The target is a sulfotransferase family protein from Alphaproteobacteria.

Target sequence: MILSFAHRFIFVRGRKVAGTSLEIALSTICGPDDIIPPMIAVDERRRQDMNGRCGNYSDFPAFEAAYRTLVRETPFEQLHRLAPPASRYSAHMSLAAIIRERGGALDGFRVVVAQRCPYARVLSALNMVNAFDAYRRGGEMRDDVATLPALFDRALARGTLHALRNIDLYRDPDGARTATVIRYEQLQAGLDGFLDEIGYAGRITVPHAKKGLMANELDPAALLRPDQIAVIGTLFADEFETFGYPRL

Starting nanobody, numbered sequentially along the chain: EVQLLESGGGEVQPGGSLRLSCAASGFTISLSSMHWYRQAPGKQREWVSTIYPSGSTEYASSVKGRFTISRDNAKNTLYLQMSSLRAEDTAVYYCAKLIIIPGTNYLYLYWGQGTLVTVKP

The two are predicted to dock like this:
Amino acid sequence: MILSFAHRFIFVRGRKVAGTSLEIALSTICGPDDIIPPMIAVDERRRQDMNGRCGNYSDFPAFEAAYRTLVRETPFEQLHRLAPPASRYSAHMSLAAIIRERGGALDGFRVVVAQRCPYARVLSALNMVNAFDAYRRGGEMRDDVATLPALFDRALARGTLHALRNIDLYRDPDGARTATVIRYEQLQAGLDGFLDEIGYAGRITVPHAKKGLMANELDPAALLRPDQIAVIGTLFADEFETFGYPRL
Amino acid sequence: EVQLLESGGGEVQPGGSLRLSCAASGFTISLSSMHWYRQAPGKQREWVSTIYPSGSTEYASSVKGRFTISRDNAKNTLYLQMSSLRAEDTAVYYCAKLIIIPGTNYLYLYWGQGTLVTVKP
């Protein structure tokens, strides 16, 4: 999340919508008093490389500064050993929770969120689990789409698919605000449009993950069983309807 | 077009009960998260309850255990069963749905005209 006083916006970070890349990009225009929680050290390094800000997320400015120094000075291959300091603001903090933390004092702030096709989001999340499982076993870390049906069944049985419901993060507790929706499928154009809305004259290139078998480029009907496609249709029915994504 | 029409408001004594209804048209209510909000005189609108497409429900702490959200998919109608009513429940009650404003990328919380609930002191 980002709470920008300089530009009067709230960024709510959804899951599997390039939210980290958008947060890094938006942090580069933030002012010194803006609330910009820490990221995991690899992403924080990427933010530092773009001159993005991080701070004002705790009661302990010295620990915030120490984390920034550690991330800057730690060799890339050792960044995974660092943990961010405690923050009053979580990575995927809902709009309602952000407003509550501020005592409801965010009237007149714009809200910005991102959204992506629910099929692509589910596939992206399953593929990430597959990559971590391979890494922990000492295997090669790569996209392995052949295991996606089994990973889906496991996620469904564990109830972990519900955490991908980004629409639950975006609801205004008092109904007073609208949100600008940046579509993952047109990510750069969506960010450019938001910058125009806030009167920012500059441009920011969204930092991208490297090319690969992106879940958005994959055919969900080729990778999942028809019953699994139907479960996604039911679980994210309101996202398909609200954001206008087509159902299979 | 999306339309929401609230009804069932009225005057009630403390500890009484009311059932609010919201007739929906222009969309399928079972495919949407549906919400109840309320606005007391001189206060900001506040969230009361949500029902998800799955049928799962959530409640604000101030109403949990006293209010029940439900729907009738065949009638395309949302309900709020209110019990153990208190003076602080006096408000205009709105049913609401998140929409994209047509032709834009703006996510907006759409609601009907509301229905007044008055709990006598």

All structures here were predicted, and the outcomes were computed from them rather than measured.

The first variant, S33→Y/P53→D in the nanobody's CDR1 and CDR2, came out far behind the starting design in the prediction. Both original residues had only grazed the target's R165 and D238, and the variant could not be placed reliably on the target. A bulky tyrosine may have crowded the site, or the new aspartate may have been repelled by D238, but the effects could not be separated. The starting design remained the baseline.

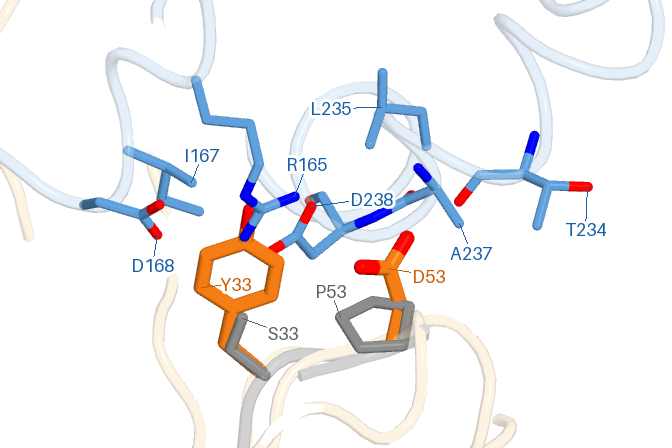
S33→Y/P53→D laid onto the baseline pose near R165, D168 and D238, with old side chains in gray, new ones in orange and target residues in blue. Only one of the repeated predictions is pictured each time, with dashes for its possible hydrogen bonds; the discussion ignores those that don't recur across predictions.

Y52→R, in CDR2, was expected to reduce affinity sharply. The tyrosine had rested against the target's D168, and with arginine no dependable binding pose emerged. Placing a positive charge beside an aspartate looks attractive on paper, but a flexible arginine probably could not replace the flat packing surface of the ring.

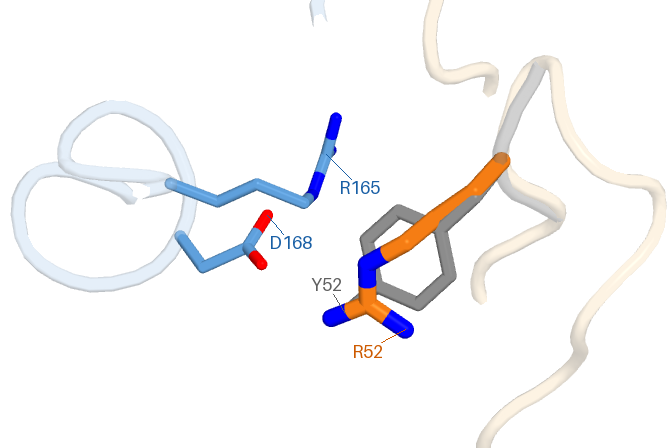
Y52→R overlaid on the baseline pose, beside the target's R165 and D168.

With N105→D/L109→T in CDR3, the modelled interface deteriorated severely. N105 had made a backbone-to-backbone hydrogen bond with V181, on a strand of the target, while L109 had only brushed the target's G175. The variant's placement was too uncertain to read new contacts from, so neither swap could be singled out.

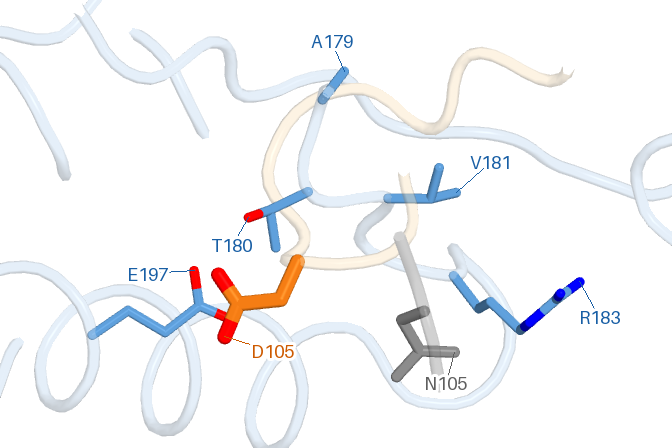
N105→D laid onto the baseline pose, near the target's V181, R183 and E197.

P53→L came out ahead in the prediction. Where proline had hardly reached the target's R165 and D238, leucine settled against R165, L235 and A237. Its longer nonpolar side chain plausibly covered more of this partly hydrophobic patch. This variant became the baseline.

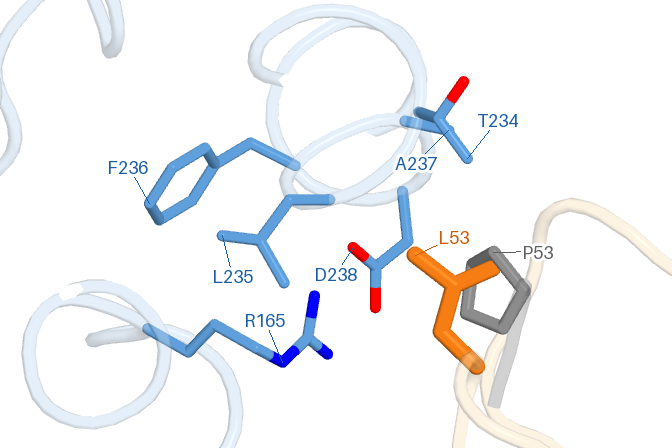
P53→L among the target's R165, L235, A237 and D238.

N105→G was expected to reduce affinity by a wide margin. In the new baseline, N105 hydrogen-bonded to the target's R183 as well as to the backbone of V181, whereas the glycine variant had no trustworthy pose. Glycine can make the same backbone bond in principle, but its flexibility may have made this stretch of CDR3 harder to hold against the target's strand.

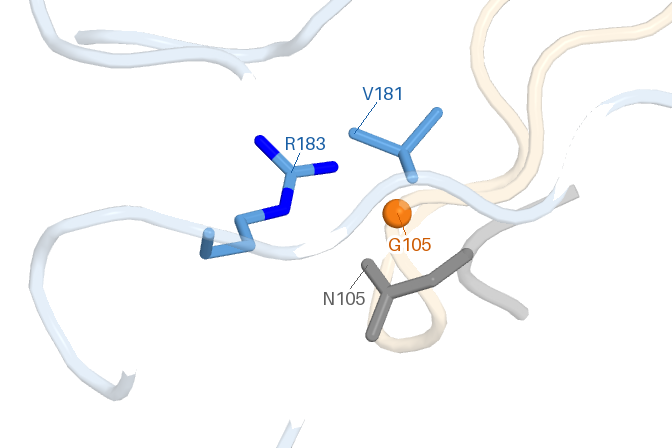
N105→G overlaid on the baseline pose, with the target's V181 and R183.

The modelled interface improved with Y106→K/Y108→G, both in CDR3. Y106 had lain against the target's T180 and E197 and hydrogen-bonded to the latter. Lysine instead formed a salt bridge with E197 and a hydrogen bond with T180, although it also came close to the target's positively charged R110. Glycine at 108 gave up most of the tyrosine's contact with the target's T178, which the binder's I101 now leaned on.

Some contacts disappeared elsewhere, including the bond from N105 to the target's R183. The new charge pair may have outweighed those losses, though this variant did not isolate either swap. Both were carried into the baseline.

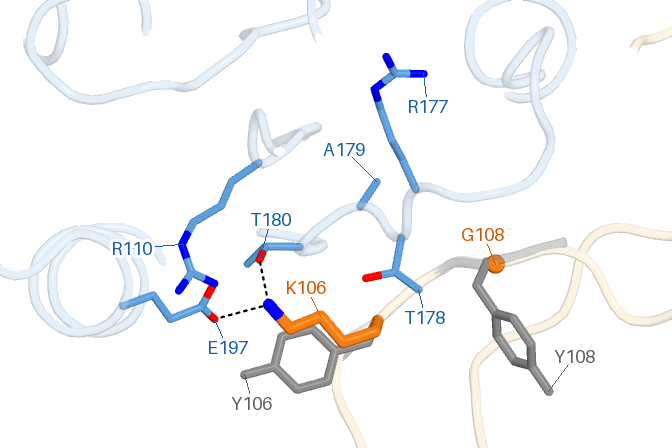
Y106→K/Y108→G near the target's R110, T178, T180 and E197.

L98→D, also in CDR3, fell behind in the prediction. Aspartate still touched the target's I167, as leucine had, but the hydrogen bond from this position's backbone to the target's T242 was gone. Putting a charge against a hydrophobic neighbor probably carried a cost that extra packing by the binder's Y37 and L53 did not repay.

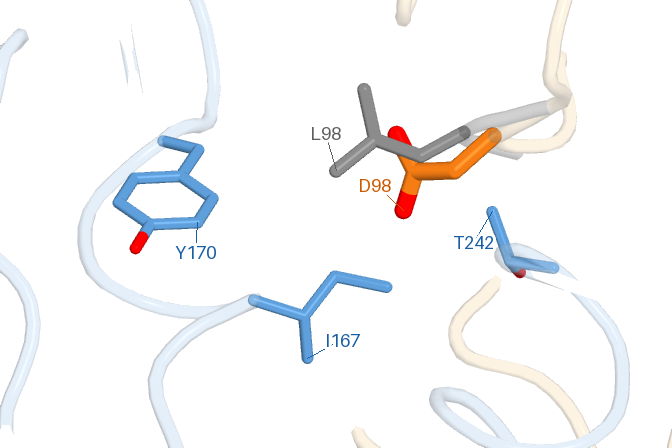
L98→D beside the target's I167, Y170 and T242.

N105→S/K106→I was expected to reduce affinity. Serine preserved the backbone bond to the target's V181. Isoleucine lay against the target's T178 and T180, but gave up lysine's hydrogen bond and its salt bridge to E197, and the binder's I101 lost touch with T178. The contacts pointed toward position 106 as the cause, without clearing the serine.

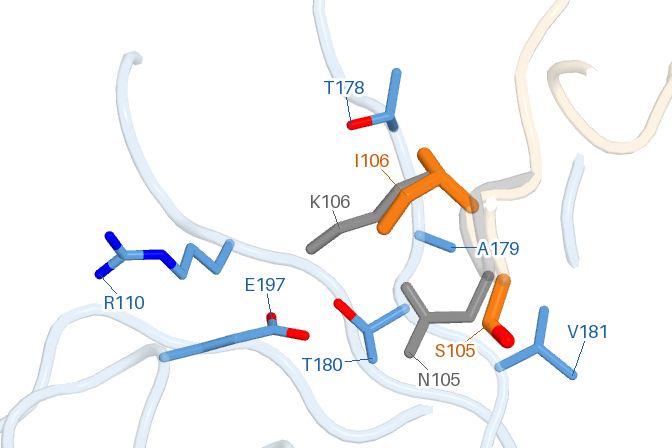
N105→S/K106→I along the target's T178, T180, V181 and E197.

Y52→W left the modelled interface about level with the baseline. Tryptophan sat against the target's D168 just as tyrosine had, while the neighboring L53 shifted its packing from the target's L235 to D238. One aromatic ring apparently served as well as another, and the swap was not kept.

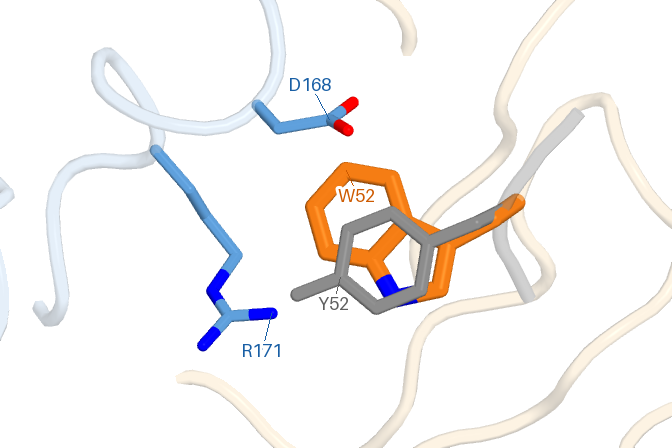
Y52→W next to the target's D168 and R171.

H35→Y/L98→Q, spanning CDR1 and CDR3, came out roughly even in the prediction. Tyrosine kept histidine's contact with the target's R171. Glutamine retained leucine's contacts with the target's I167 and T242, reached R171, and added a hydrogen bond to the backbone of I167. Elsewhere, the binder's Y37 gained a hydrogen bond to R171 while its E58 lost a salt bridge to the same residue. Gains and losses may have cancelled, and the baseline stayed as it was.

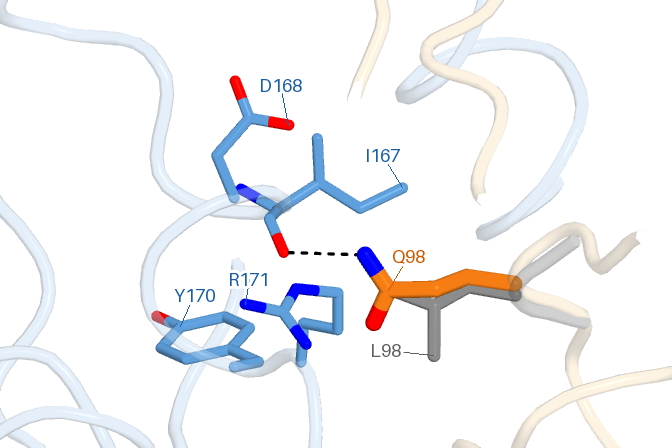
L98→Q among the target's I167, D168, Y170 and R171.

With K106→V, the modelled interface deteriorated. Valine touched the target's T178, which the binder's I101 no longer did, and it could not reproduce lysine's bonds to T180 and E197. Recovering the hydrogen bond between N105 and the target's R183 did not compensate. Since this swap came alone, it gave firmer grounds for thinking that position 106 benefits from a long, positive side chain able to reach E197.

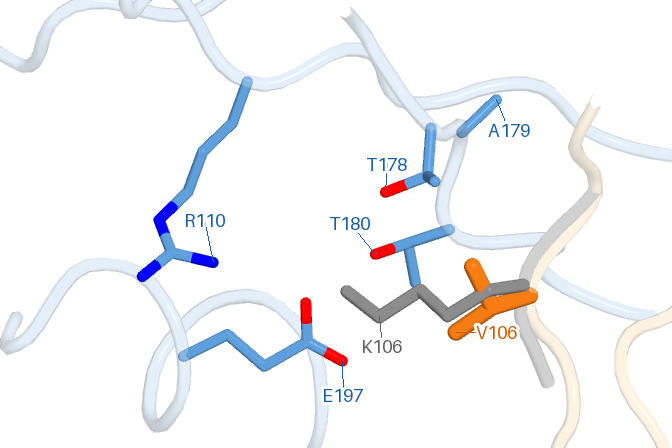
K106→V near the target's T178, T180 and E197.

Y52→E/I99→L trailed the baseline in the prediction. Glutamate found no lasting contact where tyrosine had met the target's D168, and position 99 in CDR3 only skimmed the target's T242 with either side chain. The binder's framework also loosened its hold on a target loop, with W47 losing its packing and backbone bond to P173, and Y37 its contact with D174. Losing the ring and setting one acid beside another was the likelier cause, though the swaps were not tested separately.

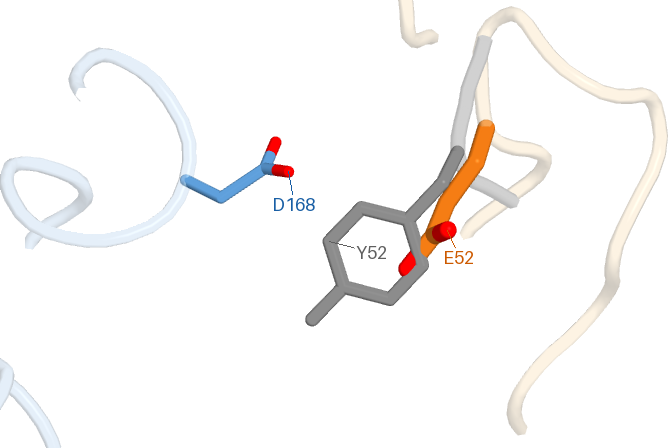
Y52→E beside the target's D168.

I100→M, in CDR3, was expected to leave affinity essentially unchanged. Methionine maintained isoleucine's contact with the target's F243 and also extended to V181. Either hydrophobic side chain seemed to suit the spot, and the baseline kept isoleucine.

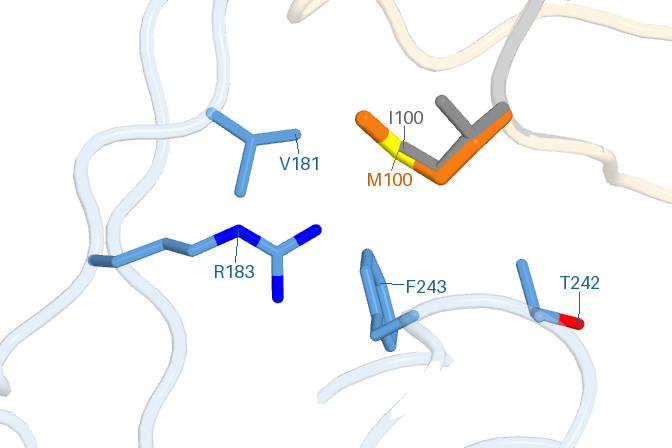
I100→M near the target's V181, T242 and F243.

L31→P/G108→L came out behind in the prediction. In CDR1, proline still lay against the target's A237 but lost leucine's backbone hydrogen bond with D238. Leucine at 108 made little more contact with the target's T178 than glycine had, and the binder's I101 lost its packing there. Proline lacks an amide hydrogen and constrains the backbone, which could explain the missing bond, but either swap may have contributed to the outcome.

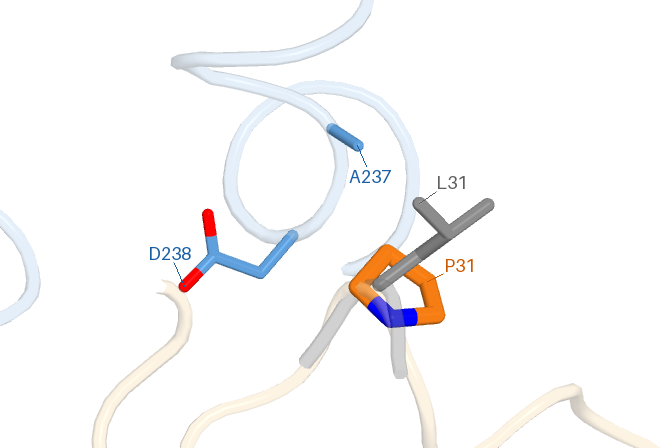
L31→P against the target's A237 and D238.

L53→P, which restored the starting residue, was expected to enhance affinity. Proline rested on the target's R165 without leucine's contact to L235. The binder's Y37 and I100 regained packing with the target's P173 and T242, respectively, while the losses included L31's backbone bond to the target's D238 and E58's salt bridge to its R171.

This mixed exchange did not clearly explain the result. Leucine had been favored before positions 106 and 108 changed, so the preference at 53 appeared to depend on the rest of the binder. Proline was kept.

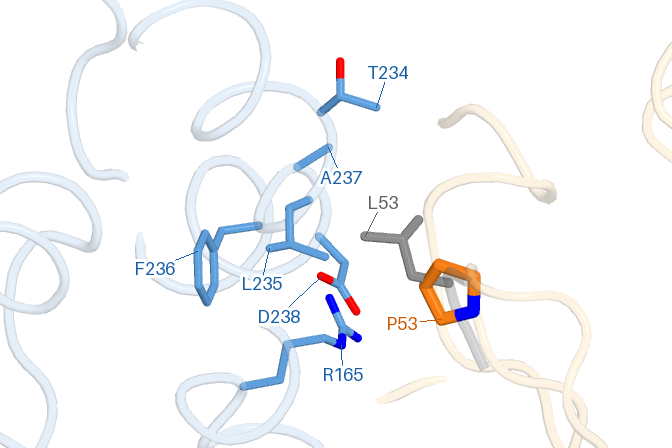
L53→P among the target's R165, L235, A237 and D238.

That variant was the best overall. It differed from the start only by Y106→K/Y108→G, yet came out far ahead of it in the prediction, with a confidently modelled interface.

Final nanobody: EVQLLESGGGEVQPGGSLRLSCAASGFTISLSSMHWYRQAPGKQREWVSTIYPSGSTEYASSVKGRFTISRDNAKNTLYLQMSSLRAEDTAVYYCAKLIIIPGTNKLGLYWGQGTLVTVKP

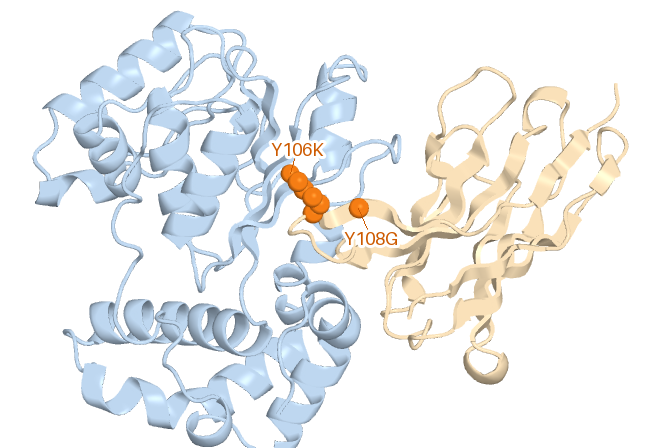
The final complex, with the target in pale blue, the binder in pale orange and the Y106→K/Y108→G positions as orange spheres.

Taken together, the predictions favored a CDR3 that ran along the target's strand, with the backbones of N105 and L107 bonded to the target's V181 and A179. They favored lysine at 106, paired with the target's E197, alongside glycine at 108. The binder's hydrophobic L98, I100 and L107 covered the target's I167, Y170 and F243, and its K97 formed a salt bridge with the target's E241. Methionine was tolerated at 100, as was neutral glutamine at 98 in the company of H35→Y.

Outside CDR3, the predictions preferred an aromatic ring at 52 against the target's D168. In the final model, the binder's small, polar S33 hydrogen-bonded to the target's R165, D168 and D238, with P53 also resting on R165. The framework aromatics Y37 and W47 held the target's loop around R171 and P173.

The choices to avoid, as far as these predictions went, were a charged residue at 52, aspartate at 98, glycine at 105 and a branched hydrophobic residue in place of lysine at 106. S33→Y/P53→D, N105→D/L109→T and L31→P/G108→L were also disfavored, although each was tested only as a pair.